Scientist: The target is the diversity-generating retroelement protein Avd.
Target sequence: MERAEVPILKKTIELYKTYYNFLELFPKKDKYALGAKCEEYIIAVLELLLETSYLPKEAKRPILLAANNKFETLKIFIRVLRELKILDQKKYLTLQTTIQEIGRMFGGWIKTL
The starting antibody Fv, with heavy chain H: and light chain L:, is our first template: VH: QVQLQESGGGLVNLGGSMTLSCVASGFTFDNYIMSWVRQTPEKTLELVAAIRSATGVAYYPDTLKGRVTISRDNAKKTLYLQMSSLNFEDTALYYCARFRTLRPESTYWGQGTTVTVSS VL: DIELTQSPPSLPVSLGDQVSISCRSSQSLLDRLGDNSLHWYLQKPGQSPKLVIYKASNRASGVPDRFSGSGSGTDFTLKISRVAAEDLGLYFCSQLLQYPYTFGSGTKLEIK

Backbone model:
Amino acid sequence: MERAEVPILKKTIELYKTYYNFLELFPKKDKYALGAKCEEYIIAVLELLLETSYLPKEAKRPILLAANNKFETLKIFIRVLRELKILDQKKYLTLQTTIQEIGRMFGGWIKTL
Amino acid sequence: QVQLQESGGGLVNLGGSMTLSCVASGFTFDNYIMSWVRQTPEKTLELVAAIRSATGVAYYPDTLKGRVTISRDNAKKTLYLQMSSLNFEDTALYYCARFRTLRPESTYWGQGTTVTVSS
Amino acid sequence: DIELTQSPPSLPVSLGDQVSISCRSSQSLLDRLGDNSLHWYLQKPGQSPKLVIYKASNRASGVPDRFSGSGSGTDFTLKISRVAAEDLGLYFCSQLLQYPYTFGSGTKLEIK
């Protein structure tokens, strides 16, 4: 039986791989500015989620709340990439599909703790 | 550009205490796990402590537990290491380090600050 | 704790030599992404460690192609095909898979 962290971790890895491919196509100025900041936030979320694998259930809640807060900030930055036209509509919608799934997983998992 | 500037080292008496500081700039400090790594005179590298940005949860090796406290002030972008009951084995060059496990090429080390324990 | 056994402790060389440094881990360093969390650093006198190879086989930015890394799981090797003067110093392997992060004992690359 899969642990609760495995589905959200898999989806966040999917988000990272998709974003990484898009980031390589950004103009140089954006790649090393807001583009790099978004990547930094995805990696921070991934690192917090991986850490939960080493903690008892009672200790997971603060880590998950921290990961969720960083994820919410990431969503804002991804929207800004769209508003600045650094991401086209198709790329933005691709990321948003995965982002919405991750958001539901955060909400569901945090409620069980 | 990333900067990590350690300070607070020096000569300290056996059994004494001291606090090291590391001021960070050029990155989103709150997104990083920050660490202290020391290098002994024999050139051995050892993790001394690590602290998570979001929870403040700290990790200490078993051999240092109870003598060492890591803390961070995210508003000041500053990392601290308090050490007490110092012994000769604590003589080392202490690095402030930013590790990024999924992007290890983004790992950054400060220049270090030397602690010398004498009788 | 994950132990890293590094050998040899010292490598006296002539410039132009080919050398190999070994790092063996007490447990697999393969992470959930399929990457090996084994990294190689060079520390020159008076300097902080600098990344040479990351994730077992990837050269860091600015590292010449005479450096190569190989291995997976528990056994890893750093090779330098033609040692140059700027390659001399202290080499460490390191794992960042889990706490505590650990380091090999070091290999000093020096002129005979």

Colleague: Every structure here is a computed model, and every verdict on binding is a prediction drawn from how that modelled interface scores, not a measurement.

Scientist: Numbering runs sequentially along each chain. Round one pairs a CDR-H3 mutation with one in CDR-L1: H:Arg103Leu/L:Arg32Tyr. Is it expected to increase affinity for the target?

Colleague: No; a decrease is expected, so the template stays. In the template, H:Arg103 forms a salt bridge with the target's Glu39 and touches its Ile43, while L:Arg32 rests on target Leu50 and hydrogen-bonds to Ser53. The model finds no reliable placement for either new side chain. Leucine has no charge to offer Glu39, which may be the reason, but the pair doesn't separate the two effects.

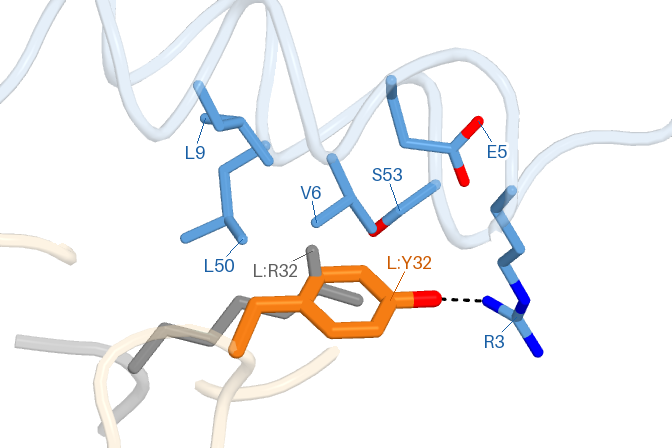
Close-up of L:Arg32Tyr, with the old side chain in gray, the new one in orange, and target residues Arg3, Glu5, Val6, Leu9, Leu50 and Ser53 in blue. These views use one predicted model apiece and draw its polar contacts as dashes; the text counts only contacts that most of the models share.

Scientist: How does H:Leu102Ile, also in CDR-H3, compare with the template in predicted affinity?

Colleague: It is predicted to match the template closely, so nothing is carried forward. H:Leu102 sits against target Ile43, Leu46, Glu47 and Leu50. Isoleucine keeps all of these except Ile43, and its backbone adds a hydrogen bond to Glu47. The likely reason is that the two side chains are alike in size and greasiness.

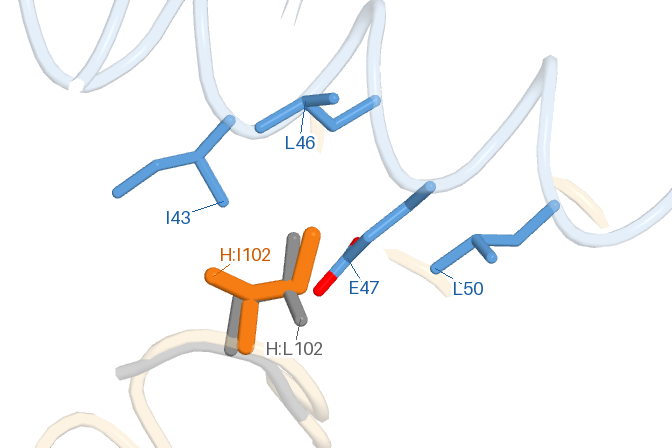
Close-up of H:Leu102Ile with target residues Ile43, Leu46, Glu47 and Leu50.

Scientist: Same position, very different chemistry: what verdict would you give H:Leu102Arg?

Colleague: Unfavourable; predicted binding goes down, and the template holds. Leucine's contacts with Ile43, Leu46, Glu47 and Leu50 can't be traced in the variant, because its modelled pose is too uncertain to read. My inference is that a charged side chain is poorly suited to a spot lined largely by greasy residues, even with Glu47 nearby.

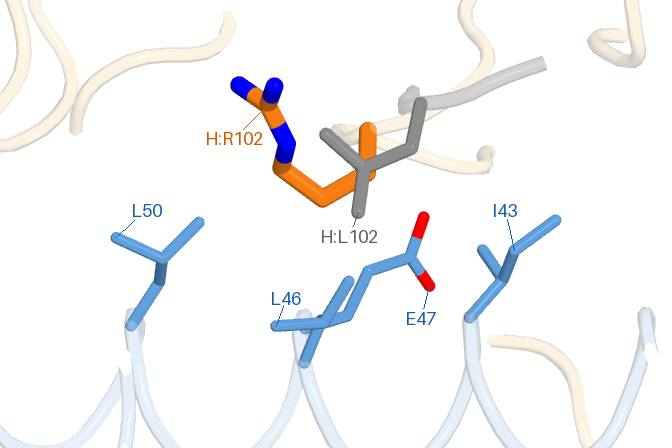
Close-up of H:Leu102Arg with target residues Ile43, Leu46, Glu47 and Leu50.

Scientist: One residue earlier, does H:Thr101Arg tighten or loosen the modelled complex?

Colleague: Neither; predicted binding is about the same, and the template is unchanged. H:Thr101 hydrogen-bonds to target Glu47 through both its backbone and its side chain. Arginine gives up those bonds and lies against Leu50 and Tyr54 instead. New contacts from a longer side chain may roughly offset the lost hydrogen bonds.

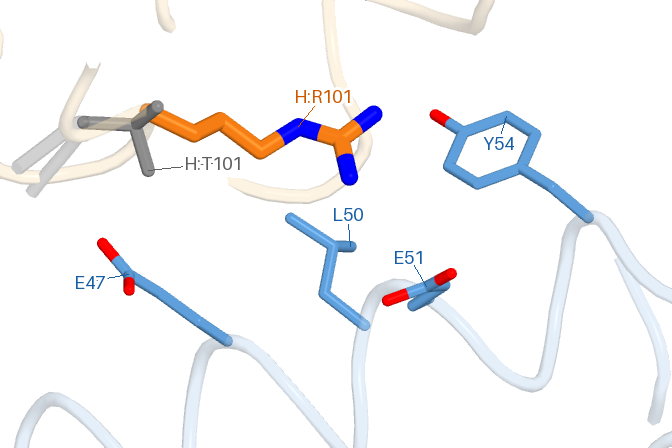
Close-up of H:Thr101Arg with target residues Glu47, Leu50, Glu51 and Tyr54.

Scientist: Next come two arginines, one in CDR-H2 and one in CDR-H3. Is H:Arg52Phe/H:Arg100Ser worth pursuing?

Colleague: No, it is predicted to bind worse, so neither mutation is kept. In the template, H:Arg52 pairs with target Glu51, and H:Arg100 pairs with Glu47 while also touching Ile43. The replacements have no dependable modelled position. Both are uncharged, so losing two salt bridges is a plausible cause, though the shares can't be divided.

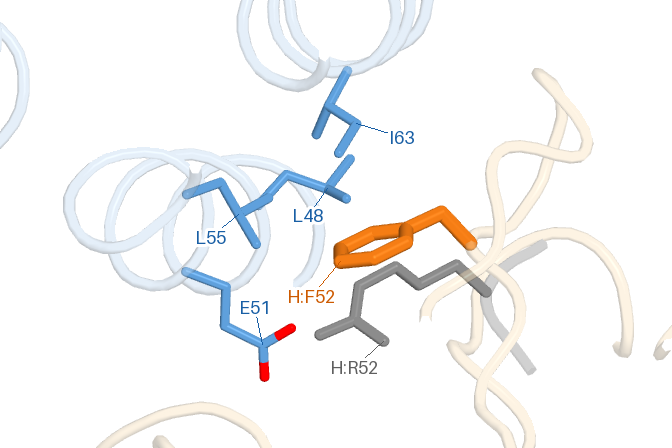
Close-up of H:Arg52Phe with target residues Leu48, Glu51, Leu55 and Ile63.

Scientist: Now H:Tyr32Leu/H:Arg100Leu, spanning CDR-H1 and CDR-H3. Is an increase in affinity expected?

Colleague: No; a decrease is expected, and the template stays. H:Tyr32 hydrogen-bonds to target Glu40 and lies against it; H:Arg100 has its salt bridge with Glu47. What the two leucines touch is unclear in the model. Neither can replace those polar interactions with its side chain, which may explain the drop. The pair alone doesn't say which loss matters more.

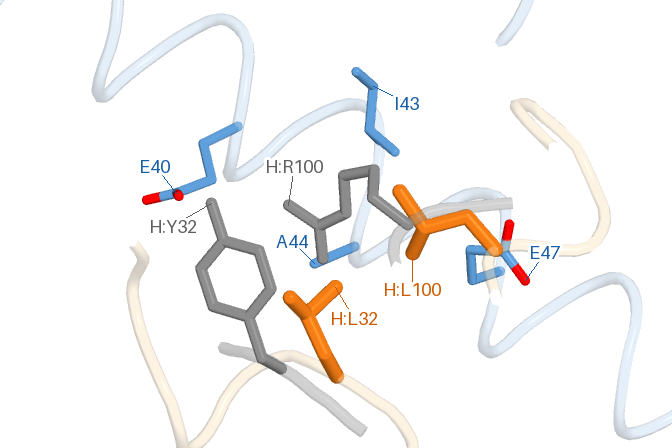
Close-up of H:Arg100Leu and H:Tyr32Leu with target residues Glu40, Ile43, Ala44 and Glu47.

Scientist: How does H:Asp30Pro/H:Arg52Ala, in CDR-H1 and CDR-H2, compare with the template?

Colleague: It is predicted to fall short, so the template is kept. H:Asp30 makes a backbone hydrogen bond to target Lys70, and H:Arg52 holds Glu51 by a salt bridge. The variant's contacts can't be assigned with confidence. Alanine is small and uncharged, so it can't rebuild the link to Glu51, but proline's contribution remains unseparated.

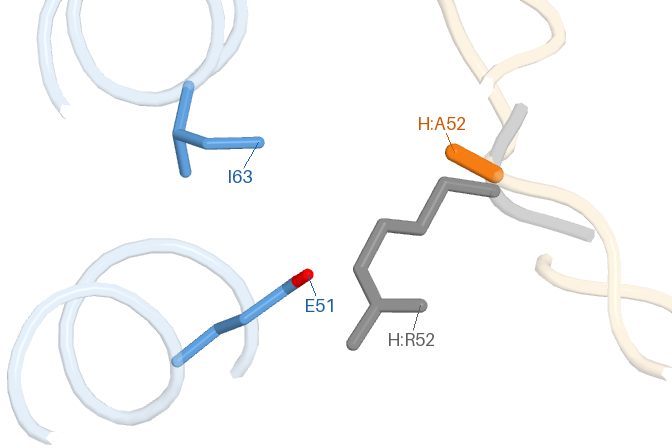
Close-up of H:Arg52Ala, with the variant laid onto the earlier design's pose, and target residues Glu51 and Ile63.

Scientist: What verdict for H:Ile33Val/H:Leu102Glu, in CDR-H1 and CDR-H3?

Colleague: Unfavourable; predicted binding goes down, and neither mutation is adopted. H:Ile33 only grazes target Glu47, whereas H:Leu102 is nestled among Ile43, Leu46, Glu47 and Leu50. The new side chains are not placed reliably. Glutamate would bring a negative charge to a greasy patch that already holds Glu47, a likely problem, though the valine came along too.

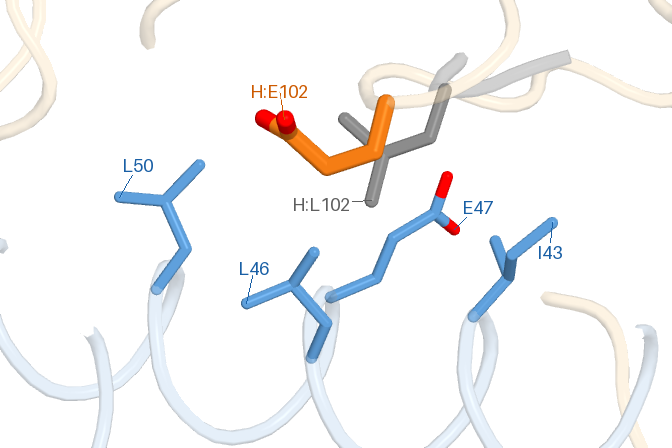
Close-up of H:Leu102Glu with target residues Ile43, Leu46, Glu47 and Leu50.

Scientist: Does H:Tyr32His/L:Arg32Asp, in CDR-H1 and CDR-L1, tighten or loosen the modelled complex?

Colleague: It loosens it, and by a large predicted margin; the template stands. H:Tyr32 loses a modelled hydrogen bond to target Glu40, and L:Arg32 loses its contacts with Leu50 and Ser53. No trustworthy pose shows what replaces them. A charged aspartate is probably a poor partner for greasy Leu50, but the histidine could share the blame.

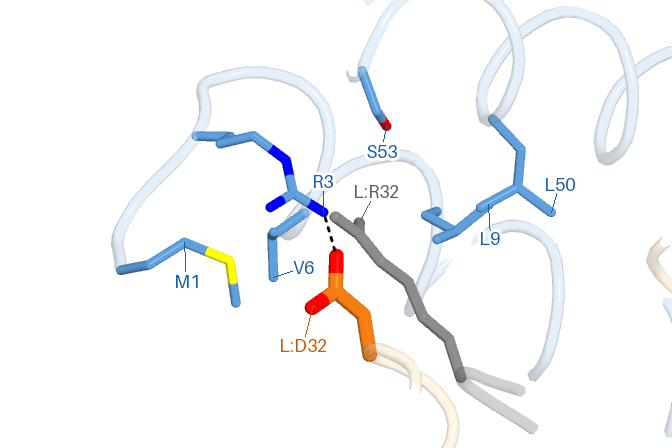
Close-up of L:Arg32Asp with target residues Met1, Arg3, Val6, Leu9, Leu50 and Ser53.

Scientist: Let's take one CDR-H3 mutation by itself: H:Arg100Leu. Is it worth pursuing?

Colleague: Not for binding; the prediction is essentially unchanged, and the template keeps its arginine. Leucine drops the salt bridge with target Glu47 but still touches Glu47 and Ile43. Elsewhere, H:Asn31 loses its contacts with Glu40, and H:Leu102 loses Ile43. The retained greasy contact may soften the loss of charge. In the earlier pair with H:Tyr32Leu, then, the arginine's loss alone seems an unlikely explanation.

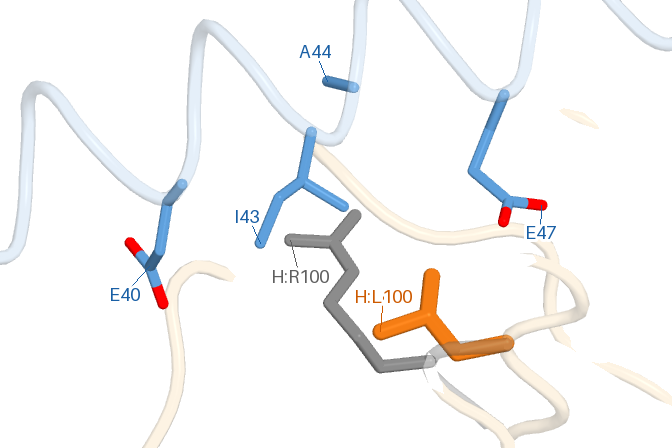
Close-up of H:Arg100Leu with target residues Glu40, Ile43, Ala44 and Glu47.

Scientist: Over to CDR-L3: is L:Leu97Tyr expected to increase affinity?

Colleague: No; no change is expected, and the template remains. L:Leu97 only just reaches target Tyr54, and tyrosine makes no lasting contact at all. The model also drops a hydrogen bond between H:Thr28 and Glu40. With so little contact here to begin with, the identity of this side chain may matter little.

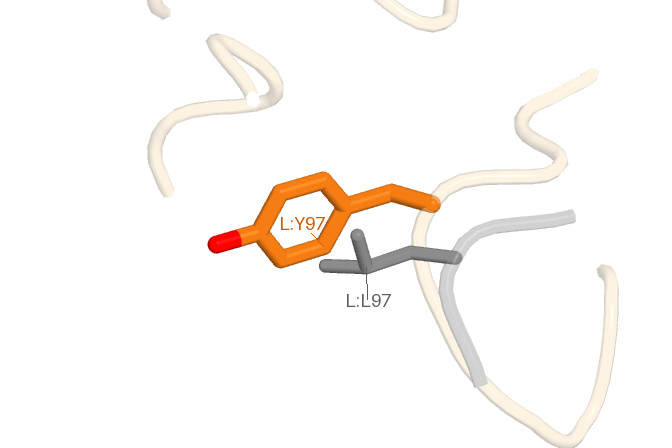
Close-up of L:Leu97Tyr, with no target residue close enough to be drawn.

Scientist: Back to CDR-H3 for H:Thr101His. How does it compare?

Colleague: It is predicted to match the template closely, so threonine stays. Histidine gives up both hydrogen bonds to target Glu47 and merely skims Glu47 and Leu50. Meanwhile H:Arg100 and H:Arg103 each gain a salt bridge with Glu40, while H:Thr28 and H:Asp30 lose their hydrogen bonds. Gains and losses may simply cancel.

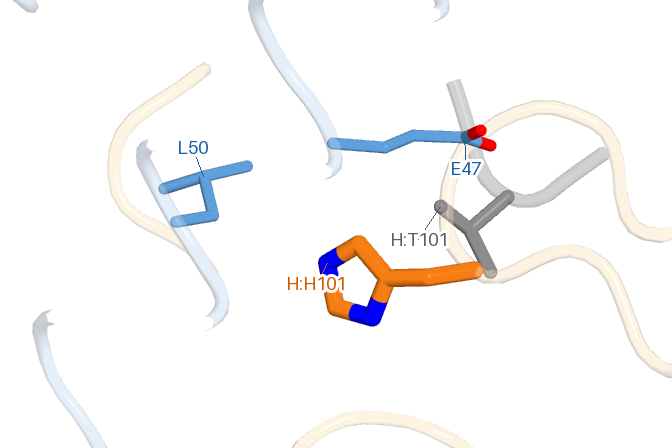
Close-up of H:Thr101His with target residues Glu47 and Leu50.

Scientist: What verdict for H:Thr55Leu/L:Tyr99Phe, in CDR-H2 and CDR-L3?

Colleague: Favourable; predicted binding goes up by a large margin, and both mutations enter the template. H:Thr55 touches target Ile63, while H:Leu55 reaches Ala66 and Asn69. L:Tyr99 has no settled contact, but L:Phe99 lies against Glu51. H:Arg52 also gains Leu48 and Ile63. More nonpolar surface may help, though the pair doesn't show which mutation drives the gain.

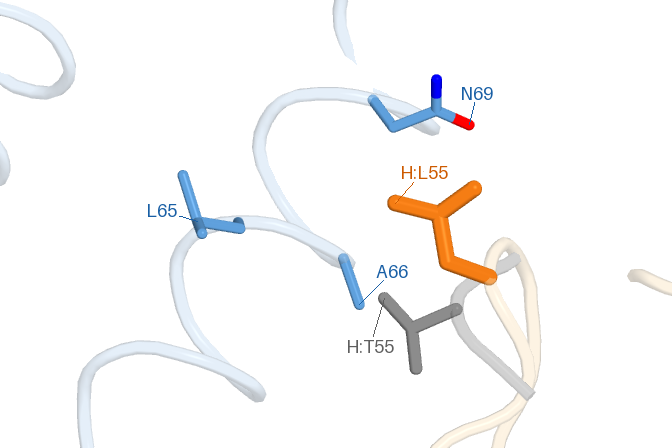
Close-up of H:Thr55Leu, with the old binder laid onto the new pose, and target residues Leu65, Ala66 and Asn69.

Scientist: With that new template, does L:Leu96Ile in CDR-L3 tighten or loosen the complex?

Colleague: Neither; the predicted strength is about the same, and leucine stays. This residue has no steady contact with the target before or after the mutation. The swap also preserves greasiness and size, so a flat result is unsurprising.

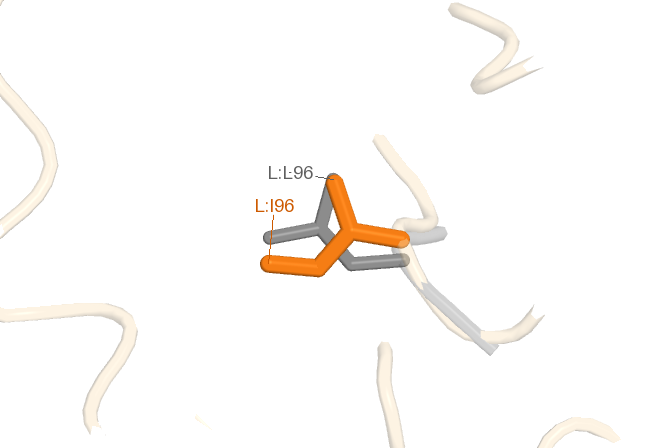
Close-up of L:Leu96Ile, with no target residue close enough to be drawn.

Scientist: Is H:Thr28Lys/L:Leu97Tyr, in CDR-H1 and CDR-L3, worth pursuing?

Colleague: No, it is predicted to bind far worse, so the template is retained. H:Thr28 loses its hydrogen bond to target Glu40, and H:Lys28 finds no steady partner. L:Leu97 rests on Tyr54 in this template; tyrosine barely meets it. The whole pose shifts, costing H:Asp30 and H:Asn31 their bonds to Lys70, although CDR-H3 gains some contacts. The contacts don't fully explain so large a drop, nor assign it to one mutation.

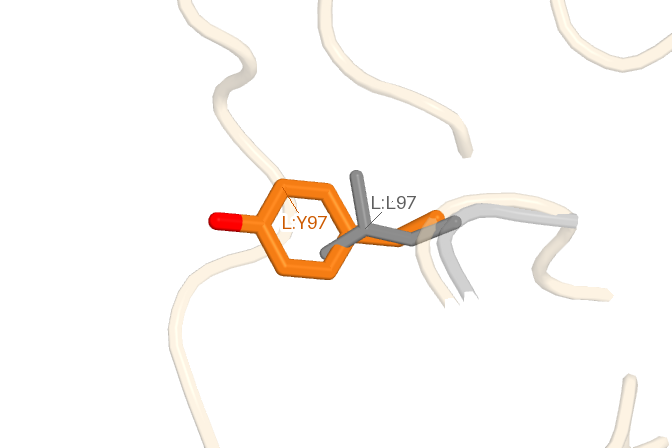
Close-up of L:Leu97Tyr, with the old binder laid onto the new pose and no target residue close enough to be drawn.

Scientist: H:Leu55Thr/L:Arg32Tyr restores the original CDR-H2 residue and brings back the CDR-L1 tyrosine from round one. Is an increase expected?

Colleague: Yes, an increase is expected, and both mutations are carried forward, alongside L:Phe99. H:Thr55 returns to target Ile63. L:Arg32 sat near the like-charged Arg3; L:Tyr32 instead packs against Leu9, Ile13 and Leu50. The pose shifts, adding contacts from H:Ile33, H:Val57 and H:Tyr59 but losing some from H:Asp30, H:Asn31 and H:Arg52. An aromatic, uncharged residue plausibly suits that greasy patch better, but the pair leaves this unproven.

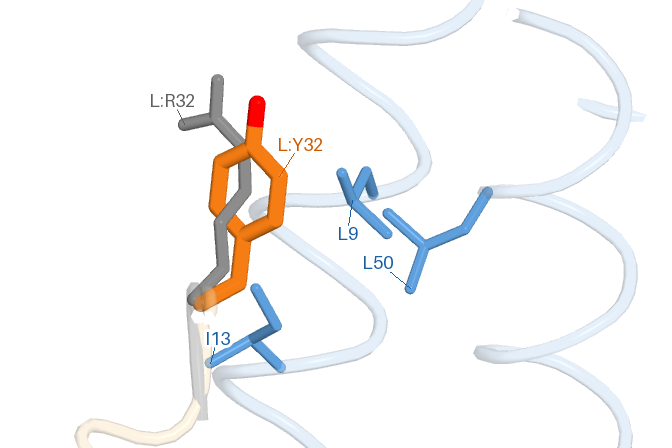
Close-up of L:Arg32Tyr, with the old binder laid onto the new pose, and target residues Leu9, Ile13 and Leu50.

Scientist: How does H:Met34Ile, in CDR-H1, compare with this newest template?

Colleague: It is predicted to outperform it, so isoleucine is kept. Neither methionine nor isoleucine steadily touches the target, so any benefit must be indirect. In the model, H:Arg52 regains target Glu51 while giving up Ile63, and L:Tyr101 gains a hydrogen bond and packing with Tyr54. The contacts don't show how residue 34 brings this about.

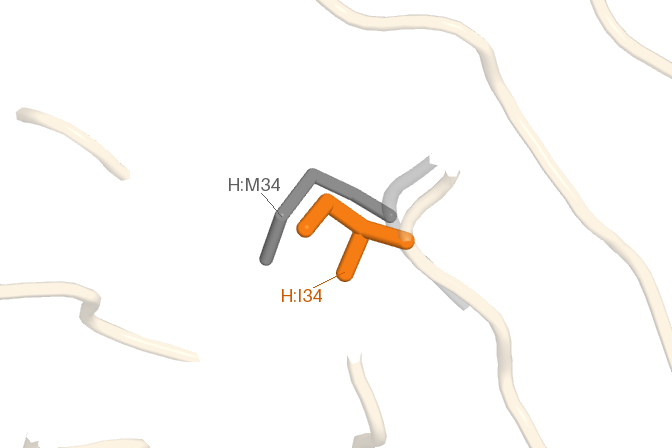
Close-up of H:Met34Ile, with no target residue close enough to be drawn.

Scientist: Which design is best overall, and how does it differ from the start?

Colleague: The one just made, predicted to bind far better than the start. It carries H:Met34Ile, L:Arg32Tyr and L:Tyr99Phe; H:55 is threonine again.
Final design: VH: QVQLQESGGGLVNLGGSMTLSCVASGFTFDNYIISWVRQTPEKTLELVAAIRSATGVAYYPDTLKGRVTISRDNAKKTLYLQMSSLNFEDTALYYCARFRTLRPESTYWGQGTTVTVSS VL: DIELTQSPPSLPVSLGDQVSISCRSSQSLLDYLGDNSLHWYLQKPGQSPKLVIYKASNRASGVPDRFSGSGSGTDFTLKISRVAAEDLGLYFCSQLLQFPYTFGSGTKLEIK

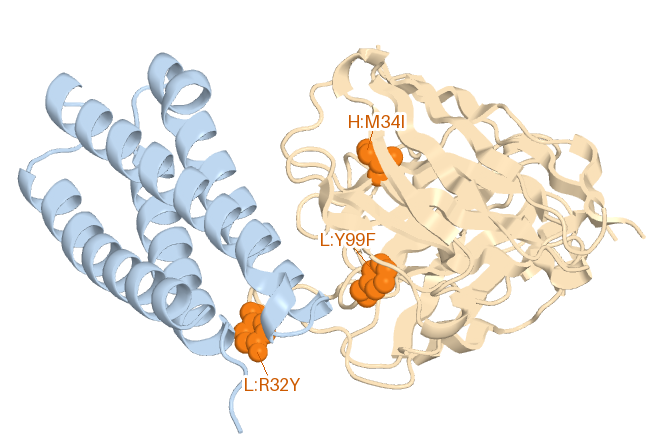
The whole final complex, with the target in pale blue, the binder in pale orange, and the side chains that differ from the start as orange spheres.

Scientist: So what does this target want from a binder?

Colleague: The predictions favor a greasy core ringed by charge pairs. H:102 wants a greasy side chain against Ile43, Leu46 and Leu50: isoleucine matches leucine, arginine does worse, and glutamate is suspect from a pair.

Around it, arginines at H:52 and H:103 meet the acidic Glu51, Glu39 and Glu40. They look worth keeping, though each was replaced only within a losing pair. H:Arg100 also pairs with Glu40 and Glu47, yet leucine alone there is neutral.

Scientist: And the other positions?

Colleague: H:Tyr32 is best left alone, since both pairs that changed it lose. H:Asp30 and H:Asn31 engage Lys70 in the final model. H:101 tolerates threonine, arginine or histidine. H:55 is unresolved: leucine and threonine each arrive in a winning pair.

On the light chain, aromatics look promising: Tyr32 over Leu9, Ile13 and Leu50, and Phe99 and Tyr101 by Tyr54. Tyr32 loses beside H:Arg103Leu but wins in a later template, so context matters. L:96 and L:97 offer little on their own.

Scientist: What should be avoided?

Colleague: Charge in the greasy core, above all negative charge near the target's glutamates, and giving up the arginines that pair with them. Treat H:Thr28Lys with caution too, though its large predicted loss came in a pair. And H:Met34Ile is a reminder that a residue without target contacts can still shift the prediction.